# Nanobody variants against the histidine kinase FilI

The nanobody covered a patch of strand, loop and helix on FilI, the methanogenesis regulatory histidine kinase of *Methanothrix harundinacea*. This surface combined a phenylalanine and several aliphatic side chains with charged residues and accessible backbone. All structures and binding effects described here were inferred by computation, not observed in experiments.

Target sequence, possibly a single domain: RDRLLSASAAASYSLLVNYDIDQIIIDVLQLLGEAVEADRAYIFENQTVDGEVLMSQRYEWTKGEVEPQINNPVLQSLPYHPDSSTFYEIISRGRPYVGLVKDLPESERAYLAPQGIVSILIVPIFVEDRLWGFIGFDDCHRERFWSNGEISVLQVAAGSIGGAFIR

Starting nanobody: DVQLVESGGGLVQPGGSLRLSCAASGFTFSRYHMGWFRQAPGKEREFIGVISDSGGSTSYEVSEKGRFTISRDNSKNTLYLQMNSLRPEDTAVYYCAASRYWSDTYEYDYWGQGTLVTVSS

Here is the predicted structure of the unmutated complex.
Amino acid sequence: RDRLLSASAAASYSLLVNYDIDQIIIDVLQLLGEAVEADRAYIFENQTVDGEVLMSQRYEWTKGEVEPQINNPVLQSLPYHPDSSTFYEIISRGRPYVGLVKDLPESERAYLAPQGIVSILIVPIFVEDRLWGFIGFDDCHRERFWSNGEISVLQVAAGSIGGAFIR
Amino acid sequence: DVQLVESGGGLVQPGGSLRLSCAASGFTFSRYHMGWFRQAPGKEREFIGVISDSGGSTSYEVSEKGRFTISRDNSKNTLYLQMNSLRPEDTAVYYCAASRYWSDTYEYDYWGQGTLVTVSS
């Protein structure tokens, strides 16, 4: 817990003082991912194509031998499916999306289970009151519990990331 | 009507042990993750730990690890808290709670009324 607070503070500071966003985001993902002991940490960016909001993975950090997903074409231009999934509704309201993959609706399980994800945490990233994308953390081995204290710290970190993308 | 009813509280001496039970009715117990919380007089409610719907996974607040054990029996719709090596600072009202989510960031769906544990010589 103290590790996560320290990591979040360091990440926020690094994002404020550096202008090379691509370089810094990878370092921030590692810092946060290690602090929460996740198997993957990643950032998705939204884009609108023909009136539909799509998500694409832009950055990833993986722990050790965990299979990276950064080159997985399924995770590019992926629709949210708001008519059959509550994922977009939850994160567009600024709420974290969290839990065990087995507890999630089939529409989300179809994309998450093939990646080997057991437990997932998603924290939305807002830029100028718009859902820009999200930061995510996976546990691929355990039914990892995500406490409100951890999530609250990561919500602050997501705000810092959003601030960096404005610049 | 959903009910969570804690029992097993009482007076115990420091160093003693106590087992709390939480009887559930009115919902499908085996579909819910379950948690234990406590609230000492004048303090905020604090998280103790959770157990997954199947009972296969647990997570505990770090300060409580090793003294408290959460278990469940889905055939009896009952959640348990085994407390060992009790200290005066463990004096509190203990609550069980049920959630559809494996996290404490969302409001828990159901709460019990609590059972008082007093640790005093």

Numbering runs sequentially along each chain and follows no antibody scheme. Target residues are labelled FilI, and all others belong to the binder. Each mutant was built from and compared with the incumbent, the best design up to that point.

## 1. Ser57Asn + Ser103Thr

Ser57 in CDR2 hydrogen-bonded to FilI Glu143, while Ser103 in CDR3 lay against FilI Val98 and bonded to the backbone of FilI Trp146. Predicted binding was improved, and this mutant became the incumbent.

Both replacements kept those contacts, and Tyr106 gained packing against FilI Pro96. Threonine's extra methyl may have steadied the loop, although neither mutation was tested alone.

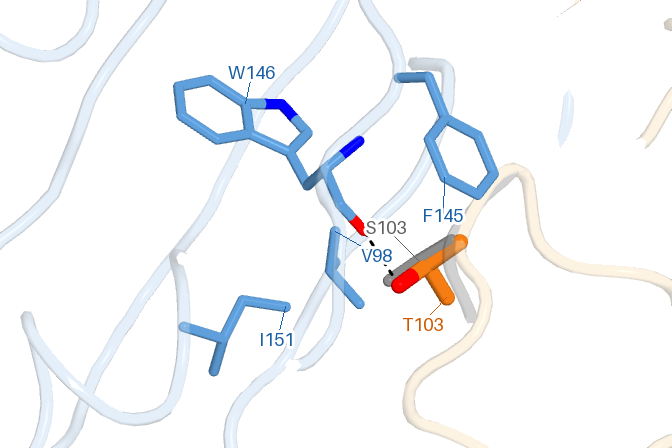
Ser103Thr, with the old side chain in gray, the new one in orange, and FilI Val98, Phe145, Trp146 and Ile151 in blue. These views use one predicted model apiece and draw its polar contacts as dashes; the description keeps to bonds found in a majority of the models.

## 2. Asn57Ser + Arg100Met

Asn57 bonded to FilI Glu143, and Arg100 in CDR3 only grazed FilI Asp103. The pair was predicted to be severely damaging and was dropped.

No reliable pose emerged. Since serine had already occupied position 57 in the starting design, the likelier cause was losing arginine's positive charge near an acidic residue.

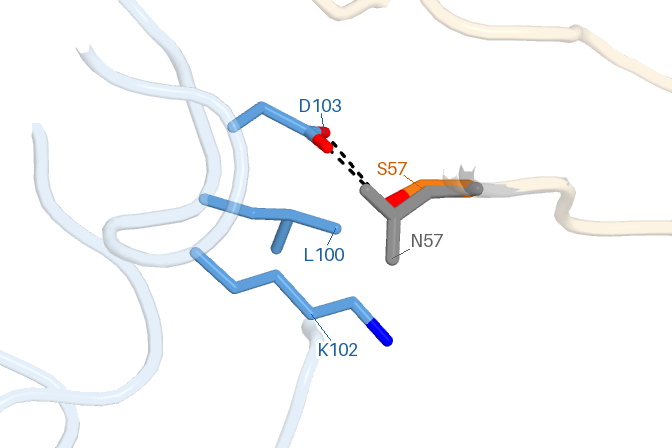
Asn57Ser, with the old binder overlaid on the new pose, near FilI Leu100, Lys102 and Asp103.

## 3. Asn57Ser + Arg100His

The same two contacts were at stake: Asn57 with FilI Glu143 and, faintly, Arg100 with FilI Asp103. This mutant was a far poorer predicted binder, so the incumbent stood.

Its placement was also uncertain. Histidine is shorter than arginine and mostly neutral, which fitted the charge explanation, though the shared Asn57Ser prevented firm attribution.

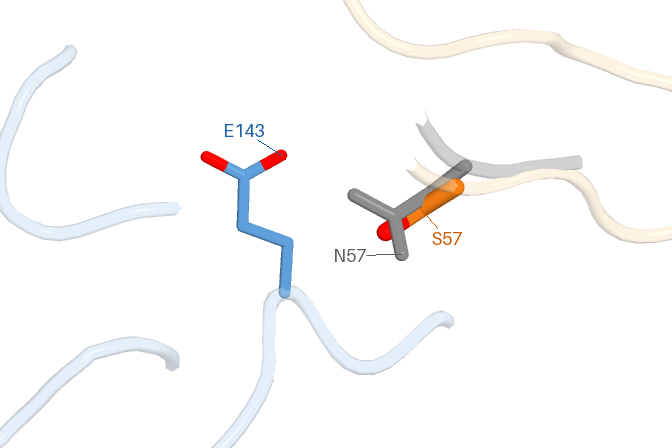
Asn57Ser beside FilI Glu143.

## 4. Thr103Ile

Thr103 touched FilI Val98 and hydrogen-bonded to the backbone of FilI Trp146. With isoleucine there, predicted binding was sharply reduced, and threonine stayed.

The complex could not be modelled with confidence. Isoleucine adds bulk and lacks a hydroxyl, probably a poor match for a site bordered by polar backbone.

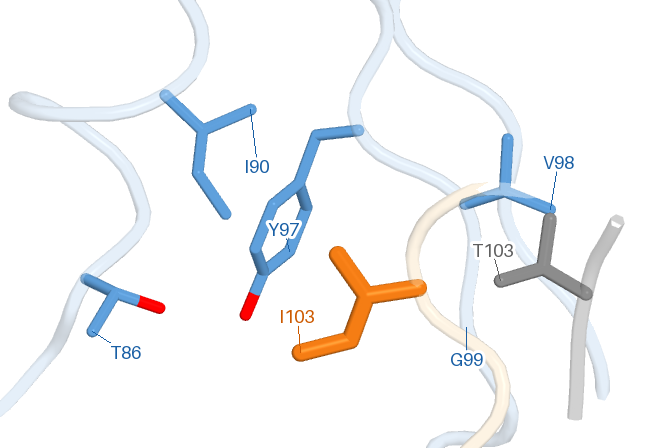
Thr103Ile, with the old binder overlaid on the new pose, near FilI Thr86, Ile90, Tyr97, Val98 and Gly99.

## 5. Asp53Glu

Asp53 in CDR2 formed a salt bridge with FilI Lys102 but also sat near the like charges of FilI Asp103 and Glu143. Lengthening it was predicted to be highly damaging, and the mutation was discarded.

No dependable pose was available to explain this. The extra methylene may have pushed the carboxylate toward the target's acids.

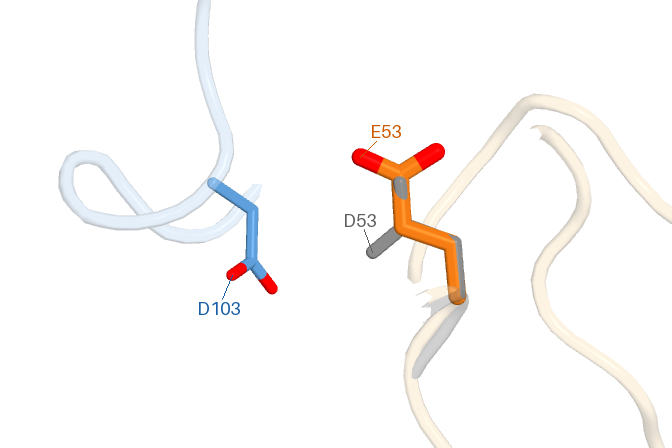
Asp53Glu, with the old binder overlaid on the new pose, near FilI Asp103.

## 6. Val50Ala

Val50 in CDR2 was one of several side chains surrounding FilI Phe145. The alanine mutant was a better predicted binder and took over as incumbent.

Ala50 still touched that ring, so the contacts did not explain the gain. Trimming the side chain may have let its neighbours settle more comfortably.

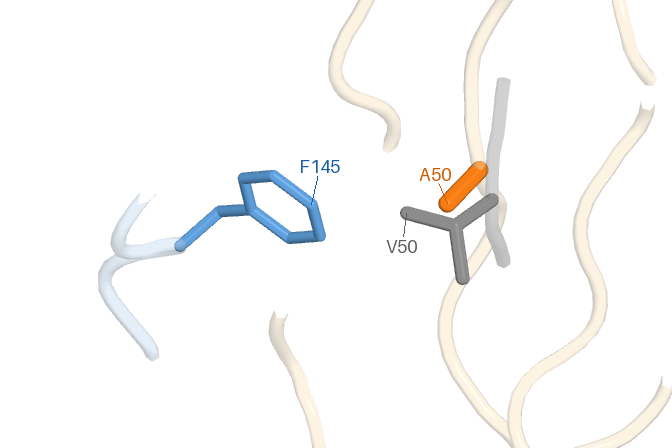
Val50Ala beside FilI Phe145.

## 7. Trp102Val + Thr105Lys

In CDR3, Trp102 rested on FilI Leu100 and Phe145 and bonded to the backbone of FilI Glu143. Thr105 touched FilI Asn148 and Ile151, hydrogen-bonding to the former. Predicted binding was greatly reduced, and neither mutation was kept.

The binder had no convincing placement. Valine cannot reproduce tryptophan's broad face or side-chain hydrogen bond, and lysine brought charge to a partly hydrophobic spot. Either could have been responsible.

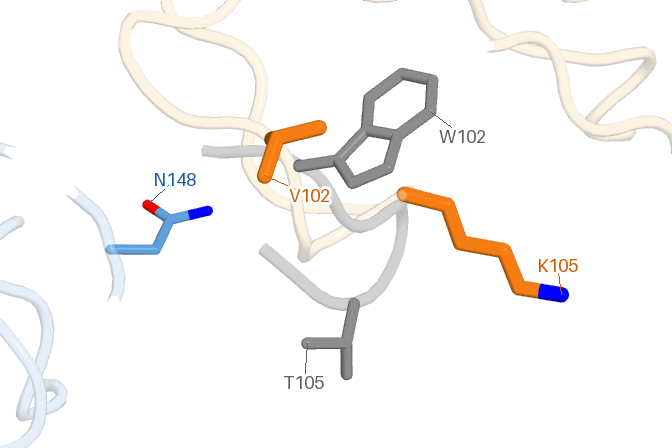
Trp102Val + Thr105Lys, with the old binder overlaid on the new pose, near FilI Asn148.

## 8. Thr105Asn + Tyr106Leu

Thr105 contacted FilI Asn148 and Ile151, while Tyr106 lay on FilI Val98 and bonded to the backbone of FilI Pro96 and Val98. The result was a much poorer predicted binder, leaving the incumbent in place.

Both new residues preserved the packing, but neither retained the hydrogen bonds. Packing alone was apparently insufficient across this pair of positions.

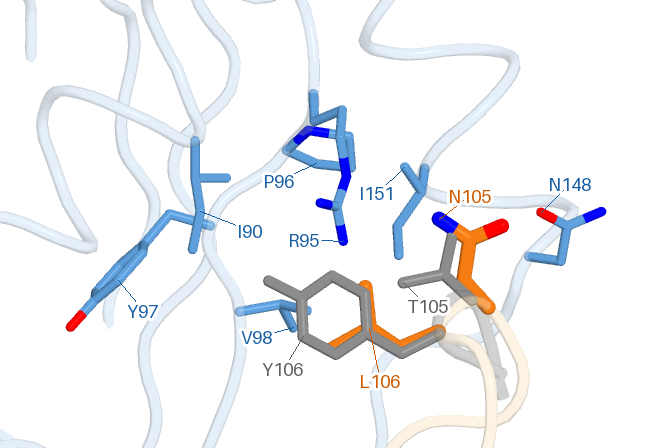
Thr105Asn + Tyr106Leu among FilI Arg95, Pro96, Val98, Asn148 and Ile151.

## 9. Asp104Arg + Thr105Tyr

Asp104 in CDR3 nestled against FilI Phe145, Ser147 and Asn148, bonding to the last one's backbone. Thr105 met FilI Asn148 and Ile151. Together the mutations were predicted to be damaging and were set aside.

Arg104 lost the backbone bond and the contact with FilI Ser147, and Thr103 lost its own backbone bond. Tyr105 touched FilI Pro96 and Ile151. Elsewhere, His33 and Tyr101 gained packing against FilI Asp103, with Tyr101 also reaching FilI Leu104. Arginine may have been too long for aspartate's niche.

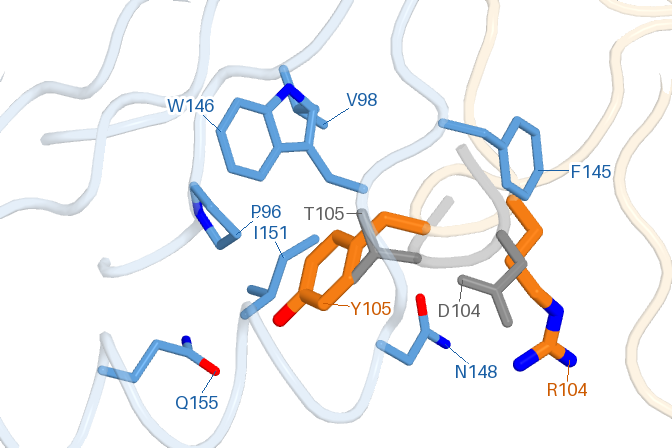
Asp104Arg + Thr105Tyr among FilI Pro96, Phe145, Trp146, Asn148 and Ile151.

## 10. Ser59Tyr + Thr105Tyr

Ser59 in CDR2 touched FilI Phe145, and Thr105 bonded to FilI Asn148 beside FilI Ile151. This combination was predicted to be advantageous and became the incumbent.

Tyr59 spanned FilI Phe145 and Ser147. Tyr105 gave up the hydrogen bond but covered FilI Pro96, Asn148 and Ile151. Broader packing by one or both rings probably helped, which also pointed to Asp104Arg as the liability in mutant 9.

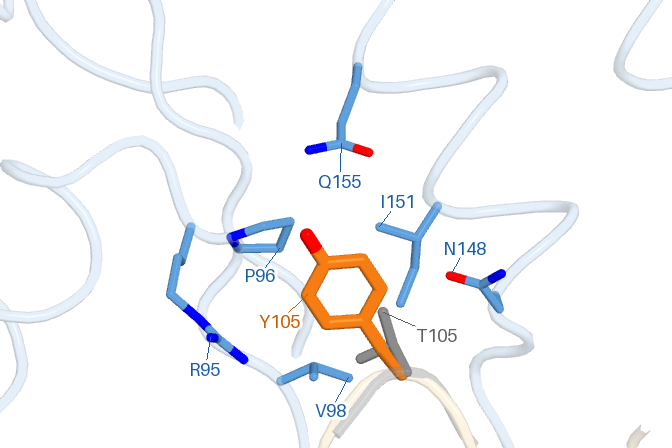
Thr105Tyr among FilI Pro96, Val98, Asn148, Ile151 and Gln155.

## 11. Thr103Val + Tyr105Thr

Thr103 linked FilI Val98 with the backbone of FilI Trp146, and Tyr105 lay across FilI Pro96, Asn148 and Ile151. Predicted binding was heavily reduced, so both incumbent residues remained.

The pose shifted. Val103 touched FilI Val98 and Gly99 without a hydrogen bond, and Thr105 scarcely reached the target. Ala50 and Asp104 left FilI Phe145, while Trp102 moved its backbone bond to FilI Arg144. Valine is close to threonine in size, so this result and mutant 4 suggested that polarity mattered at 103, though losing Tyr105 may have contributed.

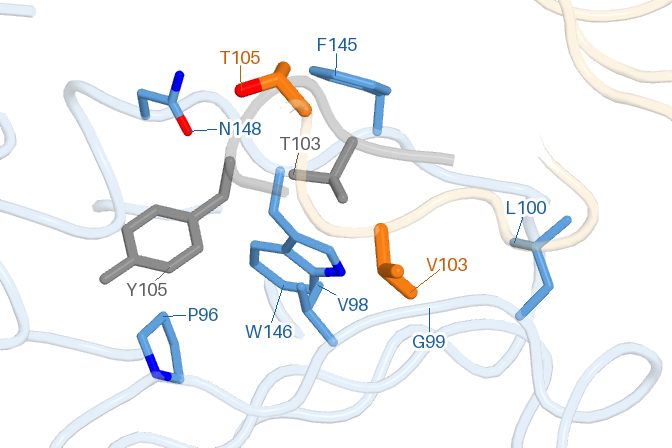
Thr103Val + Tyr105Thr among FilI Pro96, Val98, Gly99, Phe145, Trp146 and Asn148.

## 12. Asn57Arg + Asp104Asn

Asn57 bonded to FilI Glu143, and Asp104 to the backbone of FilI Asn148. The mutant was a poorer predicted binder and was not carried forward.

Arg57 merely brushed FilI Arg142 and Glu143, forming no salt bridge. Asn104 still touched FilI Phe145 and had a backbone-mediated bond to FilI Asn148, but packed less widely. Ala50 lost contact with FilI Phe145, Tyr59 with FilI Ser147, and Thr103 lost its backbone bond. Either mutation could have loosened the fit.

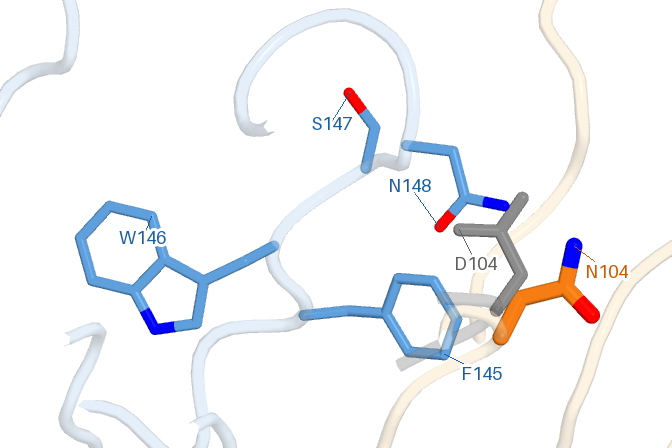
Asp104Asn beside FilI Phe145, Trp146, Ser147 and Asn148.

## 13. Asp53Ala

Asp53 paired with FilI Lys102, close to FilI Asp103 and Glu143. Predicted binding was essentially unchanged, and the incumbent was retained.

Ala53 made no persistent contact. Ala50 slipped off FilI Phe145, as did Tyr59 and Asp104 from FilI Ser147. Relief from repulsion may have offset the lost salt bridge, which would explain why removing this acid was easier than extending it.

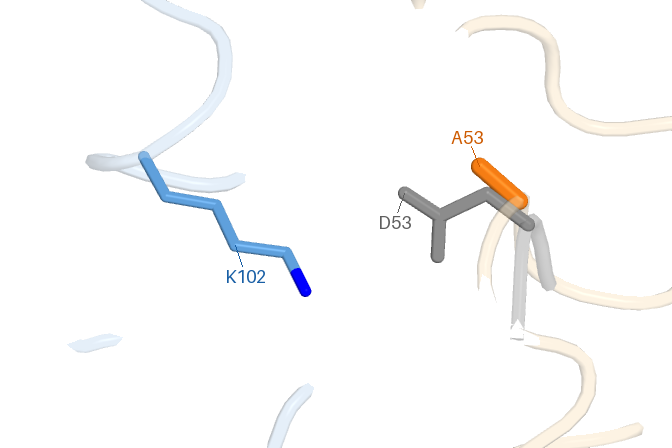
Asp53Ala beside FilI Lys102.

## 14. Ala50Ile + Asp104Ser

Both old residues touched FilI Phe145, and Asp104 also engaged FilI Ser147 and Asn148. The pair was predicted to be tolerated, without displacing the incumbent.

Ile50 kept the ring contact and Ser104 hydrogen-bonded to FilI Asn148. Thr103 lost its backbone bond, and Tyr59 and Tyr105 lost some packing. New packing by His33 and Tyr101 around FilI Asp103 may have compensated. In this setting, neither a tiny residue at 50 nor the Thr103 bond appeared indispensable.

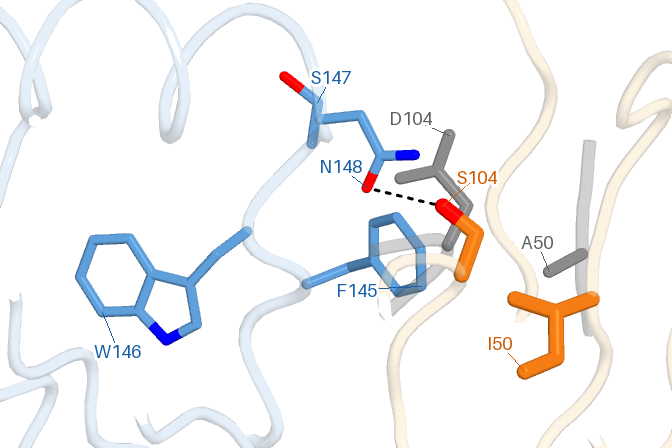
Ala50Ile + Asp104Ser beside FilI Phe145, Trp146, Ser147 and Asn148.

## The final design and what FilI favored

Mutant 10 was the best overall and a far better predicted binder than the start. It carried Val50Ala + Ser57Asn + Ser59Tyr + Ser103Thr + Thr105Tyr, and its interface was modelled with confidence.

Final sequence: DVQLVESGGGLVQPGGSLRLSCAASGFTFSRYHMGWFRQAPGKEREFIGAISDSGGNTYYEVSEKGRFTISRDNSKNTLYLQMNSLRPEDTAVYYCAASRYWTDYYEYDYWGQGTLVTVSS

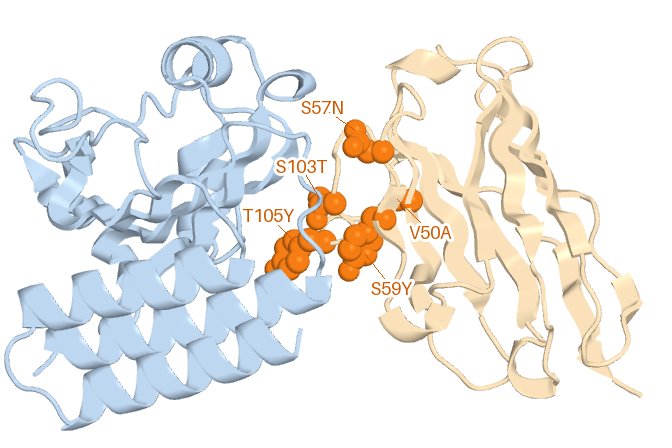
The final complex, with FilI in pale blue, the nanobody in pale orange, and side chains differing from the start as orange spheres.

The predictions favored enclosing FilI Phe145 with aromatic side chains, namely framework Phe47, Tyr59 and Trp102, with alanine preferred to valine at 50. Along CDR3, they favored a small hydroxyl-bearing residue at 103, aspartate at 104 (or serine alongside Ile50), and tyrosines at 105 and 106, the first for packing and the second also for bonding to target backbone. Near the acidic FilI Asp103 and Glu143, the preferred design kept Arg100 and the hydrogen-bonding His33 and Asn57, while position 53 accepted aspartate or alanine.

The clearest things to avoid were glutamate at 53 and isoleucine at 103. On evidence from paired mutations only, the predictions also disfavored valine at 103, arginine at 57 or 104, asparagine at 104, and the tested replacements of Arg100, Trp102 and Tyr106.